Designing a nanobody against a Sporocytophaga dehydratase

The target was a 3-hydroxyacyl-ACP dehydratase from Sporocytophaga, an enzyme of fatty acid synthesis. The site lay across its beta strands and an adjoining loop, where hydrophobic and charged side chains mingle.

Target sequence: MVDKLLYSDDAKTISGLTIKEDNIFSYNGYFREPGLVENMAQTAALRMGYEINRQKSDINGDLKGAPVGYIGAIKGLKIHSLPPIQSELITEVRFENEVMGVLLIKAFCTCNGNAVAECEMKIFVKKD

Starting nanobody: EVQLVESGGGLVQAGGSLRLSCVASGIIVEYNNMAWYRQPPGNERDWVATIVGDFINYADSVKGRFTVSRDNAKNTLYLQMNSLEPEDTATYYCWDQSDRIWGQGTLVTVSS

The nanobody met the site with its three binding loops, CDR1, CDR2 and CDR3, and with framework residues Y37 and W47. Numbering runs sequentially along each chain, with no antibody scheme. All structures and effects on binding here came from computer prediction, not from measurement.

The first variant combined Y31→F in CDR1 with D99→R in CDR3. Y31 had rested against the target's Y7, while D99 grazed its R94. Predicted affinity fell far below that of the starting design, and no reliable bound arrangement emerged. An arginine near target R94 may have been repelled, though the lost tyrosine hydroxyl could also have mattered.

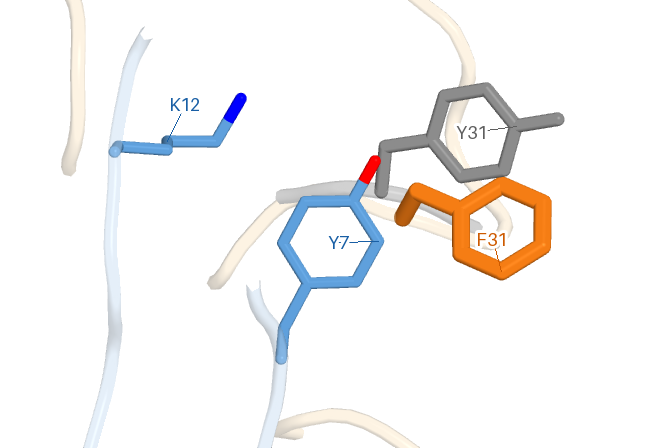
Y31→F overlaid near target Y7 and K12, with the old side chain gray, the new one orange and target residues blue. Throughout, dashed lines are the polar contacts of just the one model drawn; the discussion ignores those that don't recur across predictions.

Next came S98→Q and R100→V in CDR3. S98 had sat against target K12 and hydrogen-bonded to E92 and, through its backbone, to R94; R100 only brushed target F108 and E118. The modelled interaction was greatly weakened, leaving the nanobody's placement uncertain. Glutamine may have been too long for serine's spot, but the pair could not show that.

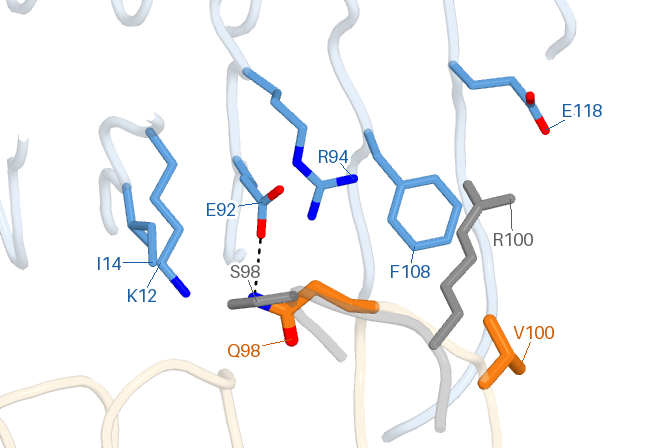
S98→Q and R100→V among target K12, E92, R94, F108 and E118.

G53→D changed a CDR2 glycine that skimmed target L6, while S98→D replaced the serine bonded to target E92. Together they were predicted to be highly detrimental, with no dependable complex. A carboxylate facing the target's glutamate is a plausible cause, as is a charge beside its leucine.

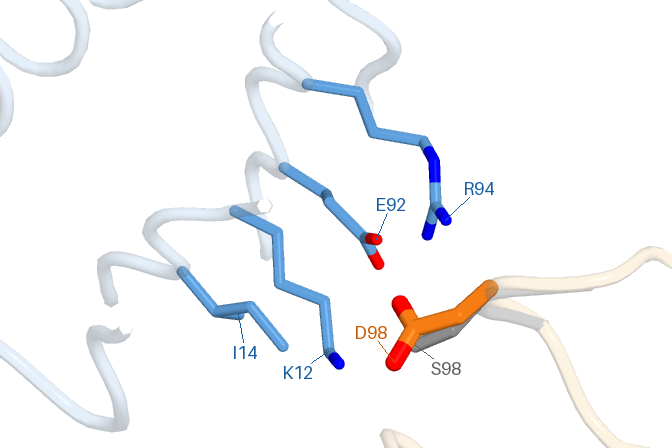
S98→D overlaid near target K12, I14, E92 and R94.

In CDR1, N32→K replaced an asparagine that hydrogen-bonded to target K12. Computed binding dropped sharply, and the nanobody found no clear position. Lysine cannot accept that hydrogen bond, and it probably brought like charges together.

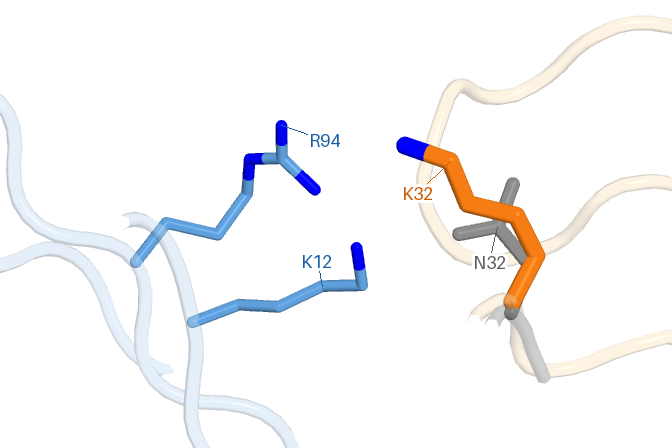
N32→K overlaid near target K12 and R94.

G53→L put a hydrophobic side chain on the CDR2 glycine at the edge of target L6. Predicted affinity was about the same, so the starting design was kept. The leucine only grazed target L6 and Y7, suggesting that it had room but little surface to bury.

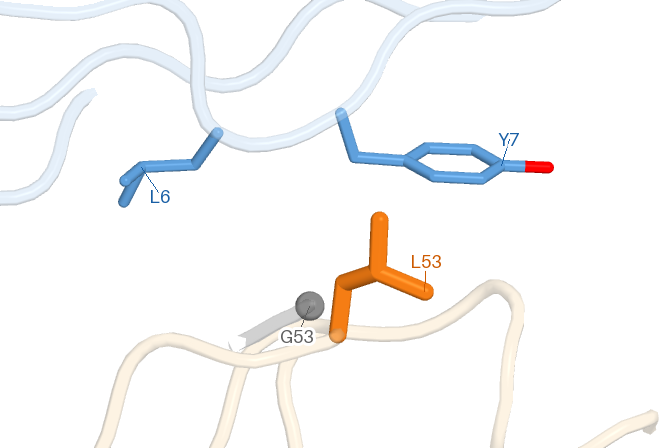
G53→L beside target L6 and Y7.

D99→V and R100→L made two charged CDR3 residues hydrophobic. The first had lightly touched target R94, the second target F108 and E118. The predicted interaction was much weaker, with no trustworthy fit. Even loosely held charges may have helped by complementing R94 and E118 on the target.

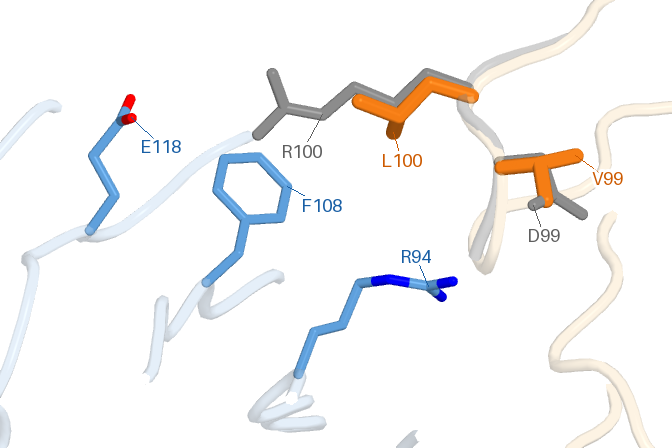
D99→V and R100→L overlaid near target R94, F108 and E118.

S98→Q was then tried alone, changing the serine that met target K12, E92 and R94. It was predicted to be very harmful, and the complex was left undefined. This substitution was enough for a large loss without R100→V, probably because only a short side chain could bond to target E92 while keeping the backbone near R94.

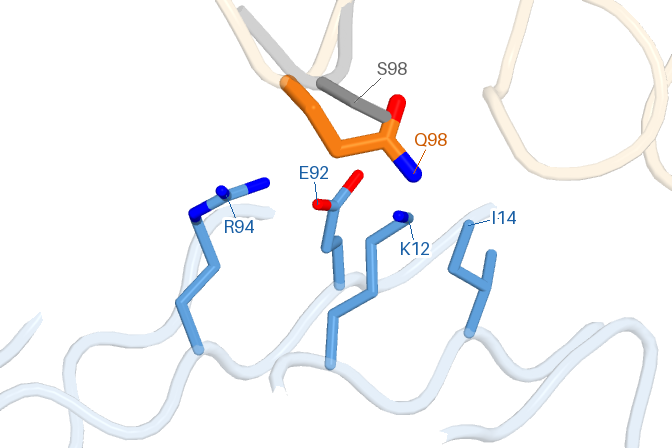
S98→Q overlaid near target K12, I14, E92 and R94.

V52→W enlarged a CDR2 valine nestled against target L6 and I14. Modelled binding fell steeply, with no convincing placement. Both residues are hydrophobic, so the likely problem was tryptophan's bulk.

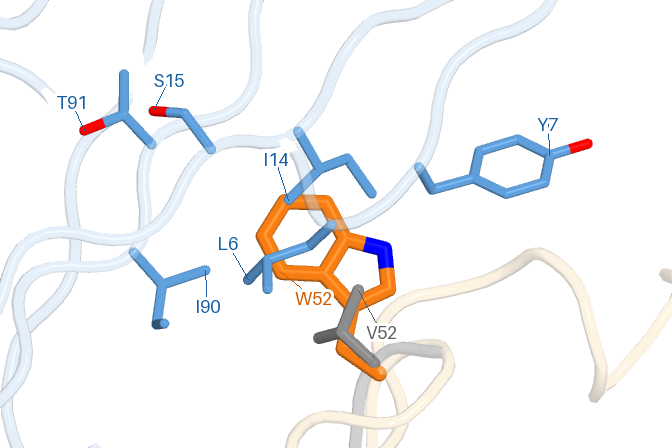
V52→W overlaid near target L6, Y7, I14 and I90.

Y31→M exchanged the CDR1 ring lying against target Y7 for a flexible side chain. Predicted affinity was raised, making this the best design so far. M31 itself held no lasting contact, but binder N32 now leaned on and hydrogen-bonded to target Y7, and binder N33 settled against target I14. Removing the ring may have let its neighbours fit more closely. The next variants were built on this design.

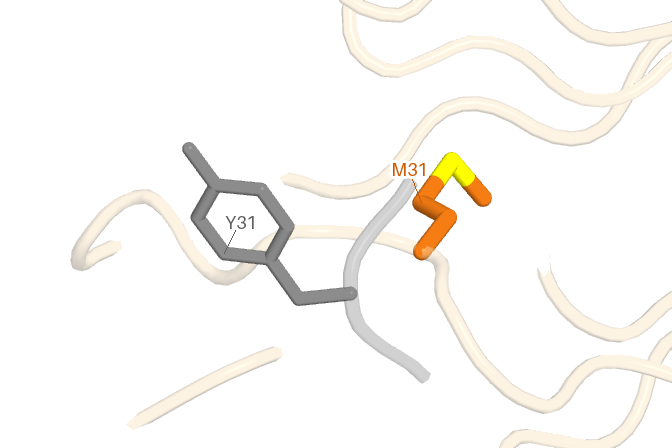
Y31→M, with the old binder laid onto the new pose.

N33→R and D99→L came together. N33, in CDR1, had touched target I14 and hydrogen-bonded to E92, while D99 had no regular partner in this design. The computed interaction was severely weakened relative to the M31 design, with no reliable complex. Arginine might have been too large despite its favorable charge for target E92, though the leucine could share the blame.

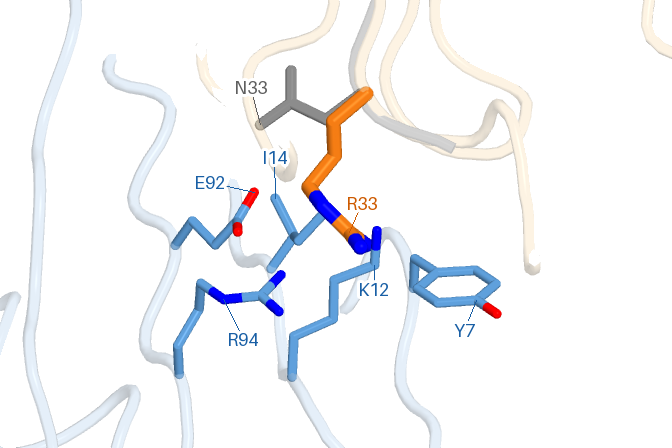
N33→R overlaid near target Y7, K12, I14, E92 and R94.

In CDR2, F55→Q removed a ring that lay across target K4, L6, E88 and I90, and N57→I changed a residue just reaching target E88 and N112. The pair was predicted to be strongly detrimental, and no clear binding geometry remained. Losing the ring's broad nonpolar contact is one likely explanation, but neither substitution was isolated.

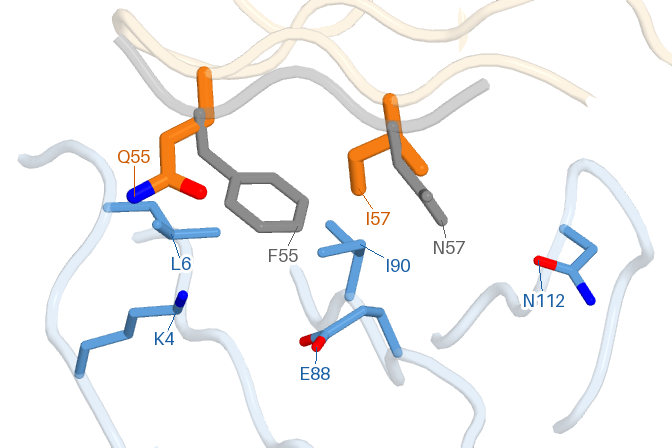
F55→Q and N57→I beside target K4, L6, E88, I90 and N112.

N33→Q lengthened by one carbon the CDR1 amide that met target I14 and E92. Predicted binding dropped a long way, and the nanobody could not be placed with confidence. In this version of the loop, the extra length may have pushed the amide out of register.

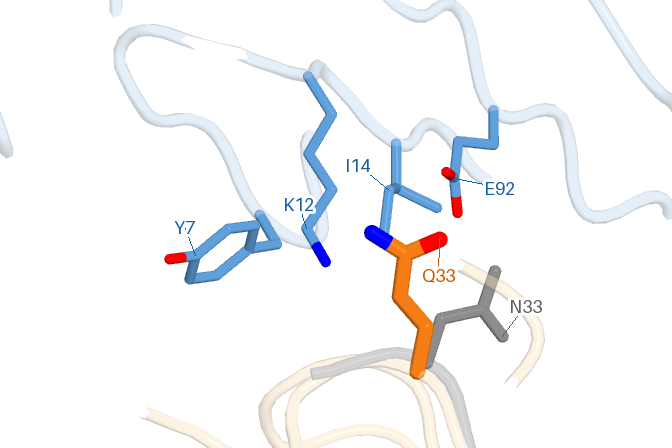
N33→Q overlaid near target Y7, K12, I14 and E92.

N57→D gave a negative charge to the CDR2 residue bordering target E88 and N112. Modelled affinity was greatly lowered, without a settled complex. Since the shape hardly changed, repulsion from target E88 is a reasonable inference.

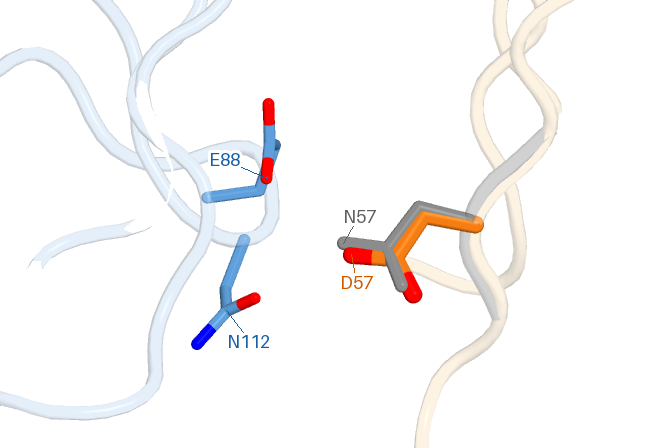
N57→D overlaid near target E88 and N112.

F55→L put a smaller hydrophobic residue in place of the ring covering target K4, L6, E88 and I90. The predicted interaction was far weaker, and its geometry uncertain. Hydrophobicity alone was apparently insufficient, perhaps because leucine could not span the patch.

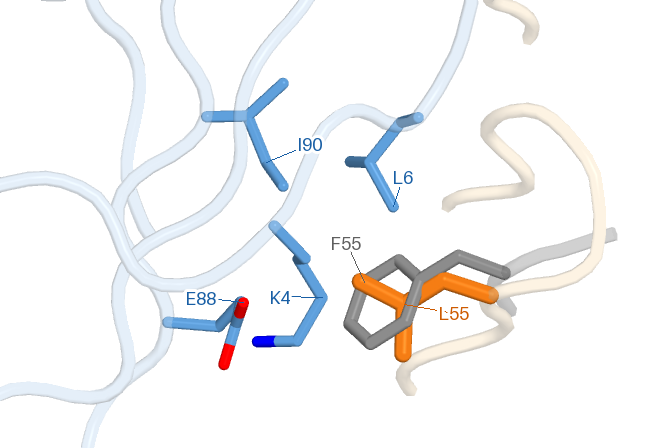
F55→L beside target K4, L6, E88 and I90.

N33→F and F55→E replaced both the amide bonded to target E92 and the ring beside target E88. The combination was predicted to be very damaging, yielding no credible fit. Either could have been responsible: phenylalanine cannot make the amide's hydrogen bond, and glutamate brought charge to a partly hydrophobic patch already holding an acid.

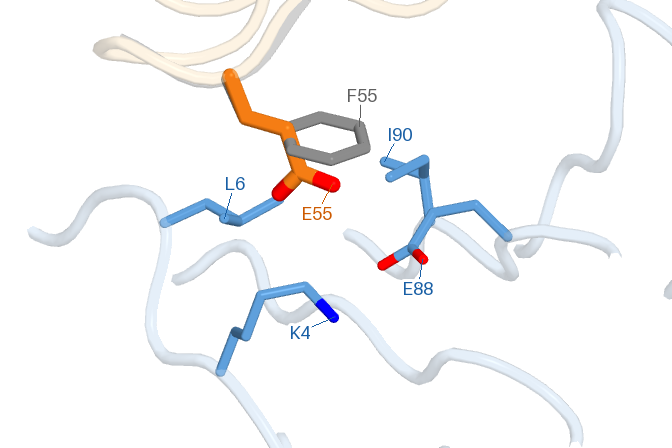
F55→E overlaid near target K4, L6, E88 and I90.

F55→Y added only a hydroxyl to the ring on target K4, L6, E88 and I90. Computed binding dropped, though less than with the other replacements here. Tyrosine stayed against target L6, E88 and I90 but lost K4. The ring seemed to preserve most of the fit, while the hydroxyl may have shifted it or been costly to bury.

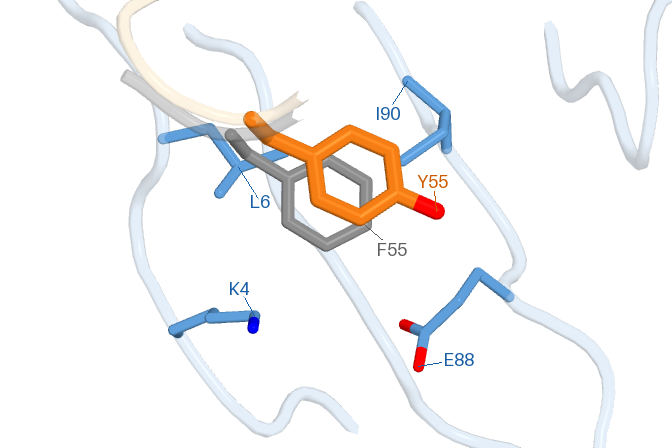
F55→Y beside target K4, L6, E88 and I90.

E30→M and N32→F replaced CDR1 residues that both hydrogen-bonded to target Y7, with N32 also resting against it. Predicted affinity was lowered drastically, and no dependable arrangement appeared. Lost polar contacts or crowding by the new ring could explain it.

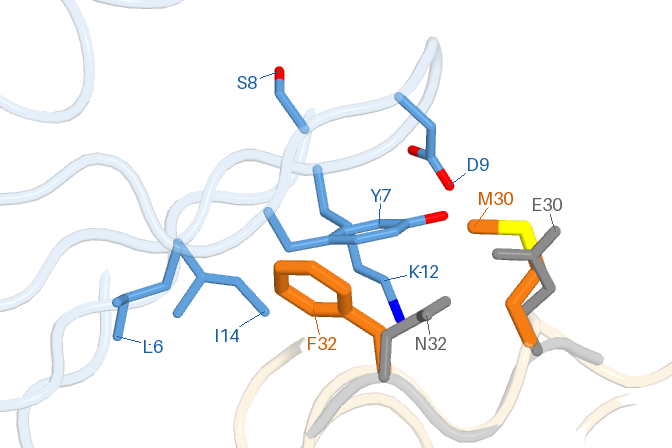
E30→M and N32→F overlaid near target L6, Y7, S8, D9 and K12.

M31→N was paired with N33→Q in CDR1. M31 had no stable partner, while N33 met target I14 and E92. The modelled interaction was strengthened, and both substitutions were kept. N31 lay against target Y7, hydrogen-bonded to it, and made a backbone hydrogen bond to target K12. Q33 traded the old contacts for a hydrogen bond to target T110. Meanwhile, binder N32 lost its hold on target Y7, and binder S98 lost a hydrogen bond to target K12. Since N33→Q alone had done badly, N31 may have repositioned the loop to suit glutamine, but M31→N was never tested by itself.

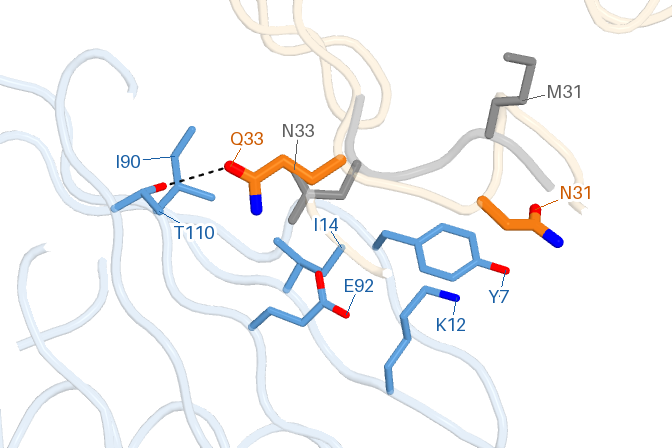
M31→N and N33→Q among target Y7, K12, I14, E92 and T110.

That variant was the best overall, differing from the start by Y31→N and N33→Q. It was predicted to bind far better than the starting nanobody, with moderate confidence in the modelled interface.

Final nanobody: EVQLVESGGGLVQAGGSLRLSCVASGIIVENNQMAWYRQPPGNERDWVATIVGDFINYADSVKGRFTVSRDNAKNTLYLQMNSLEPEDTATYYCWDQSDRIWGQGTLVTVSS

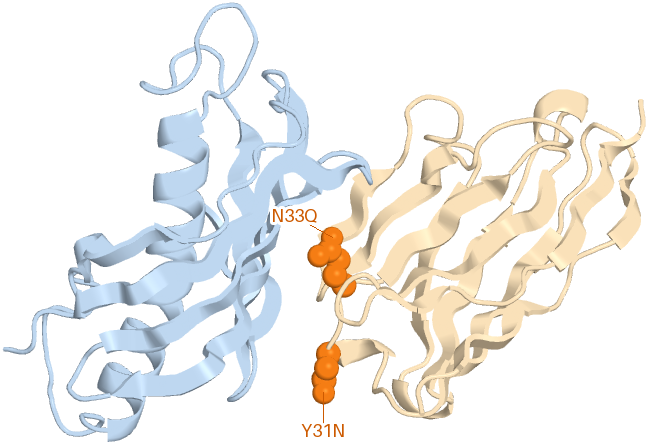
The final complex, with the target pale blue, the binder pale orange and side chains that differ from the start as orange spheres.

For this target, the predictions favor closely sized hydrophobic residues in CDR2: a compact valine at 52 against target L6, I14 and I90, and phenylalanine at 55 across target K4, L6, E88 and I90. In CDR1 they favor neutral amides chosen as a set, with N31, N32 and Q33 reaching target Y7, K12 and T110. In CDR3 they favor a small serine at 98, bonded to target E92 and R94.

Around that core, the final model had binder N57 hydrogen-bonded to target N112, binder D99 in a salt bridge with target R94, and binder Q97 and R100 against target F108. Framework Y37 and W47, never varied, held the target's N112 and G113 loop. The predictions argue against great bulk at 52, a longer side chain at 98, replacing the phenylalanine at 55, and stripping the charges from both 99 and 100. They also disfavor placing like charges together, such as lysine at 32 near target K12 or aspartate at 57 near target E88.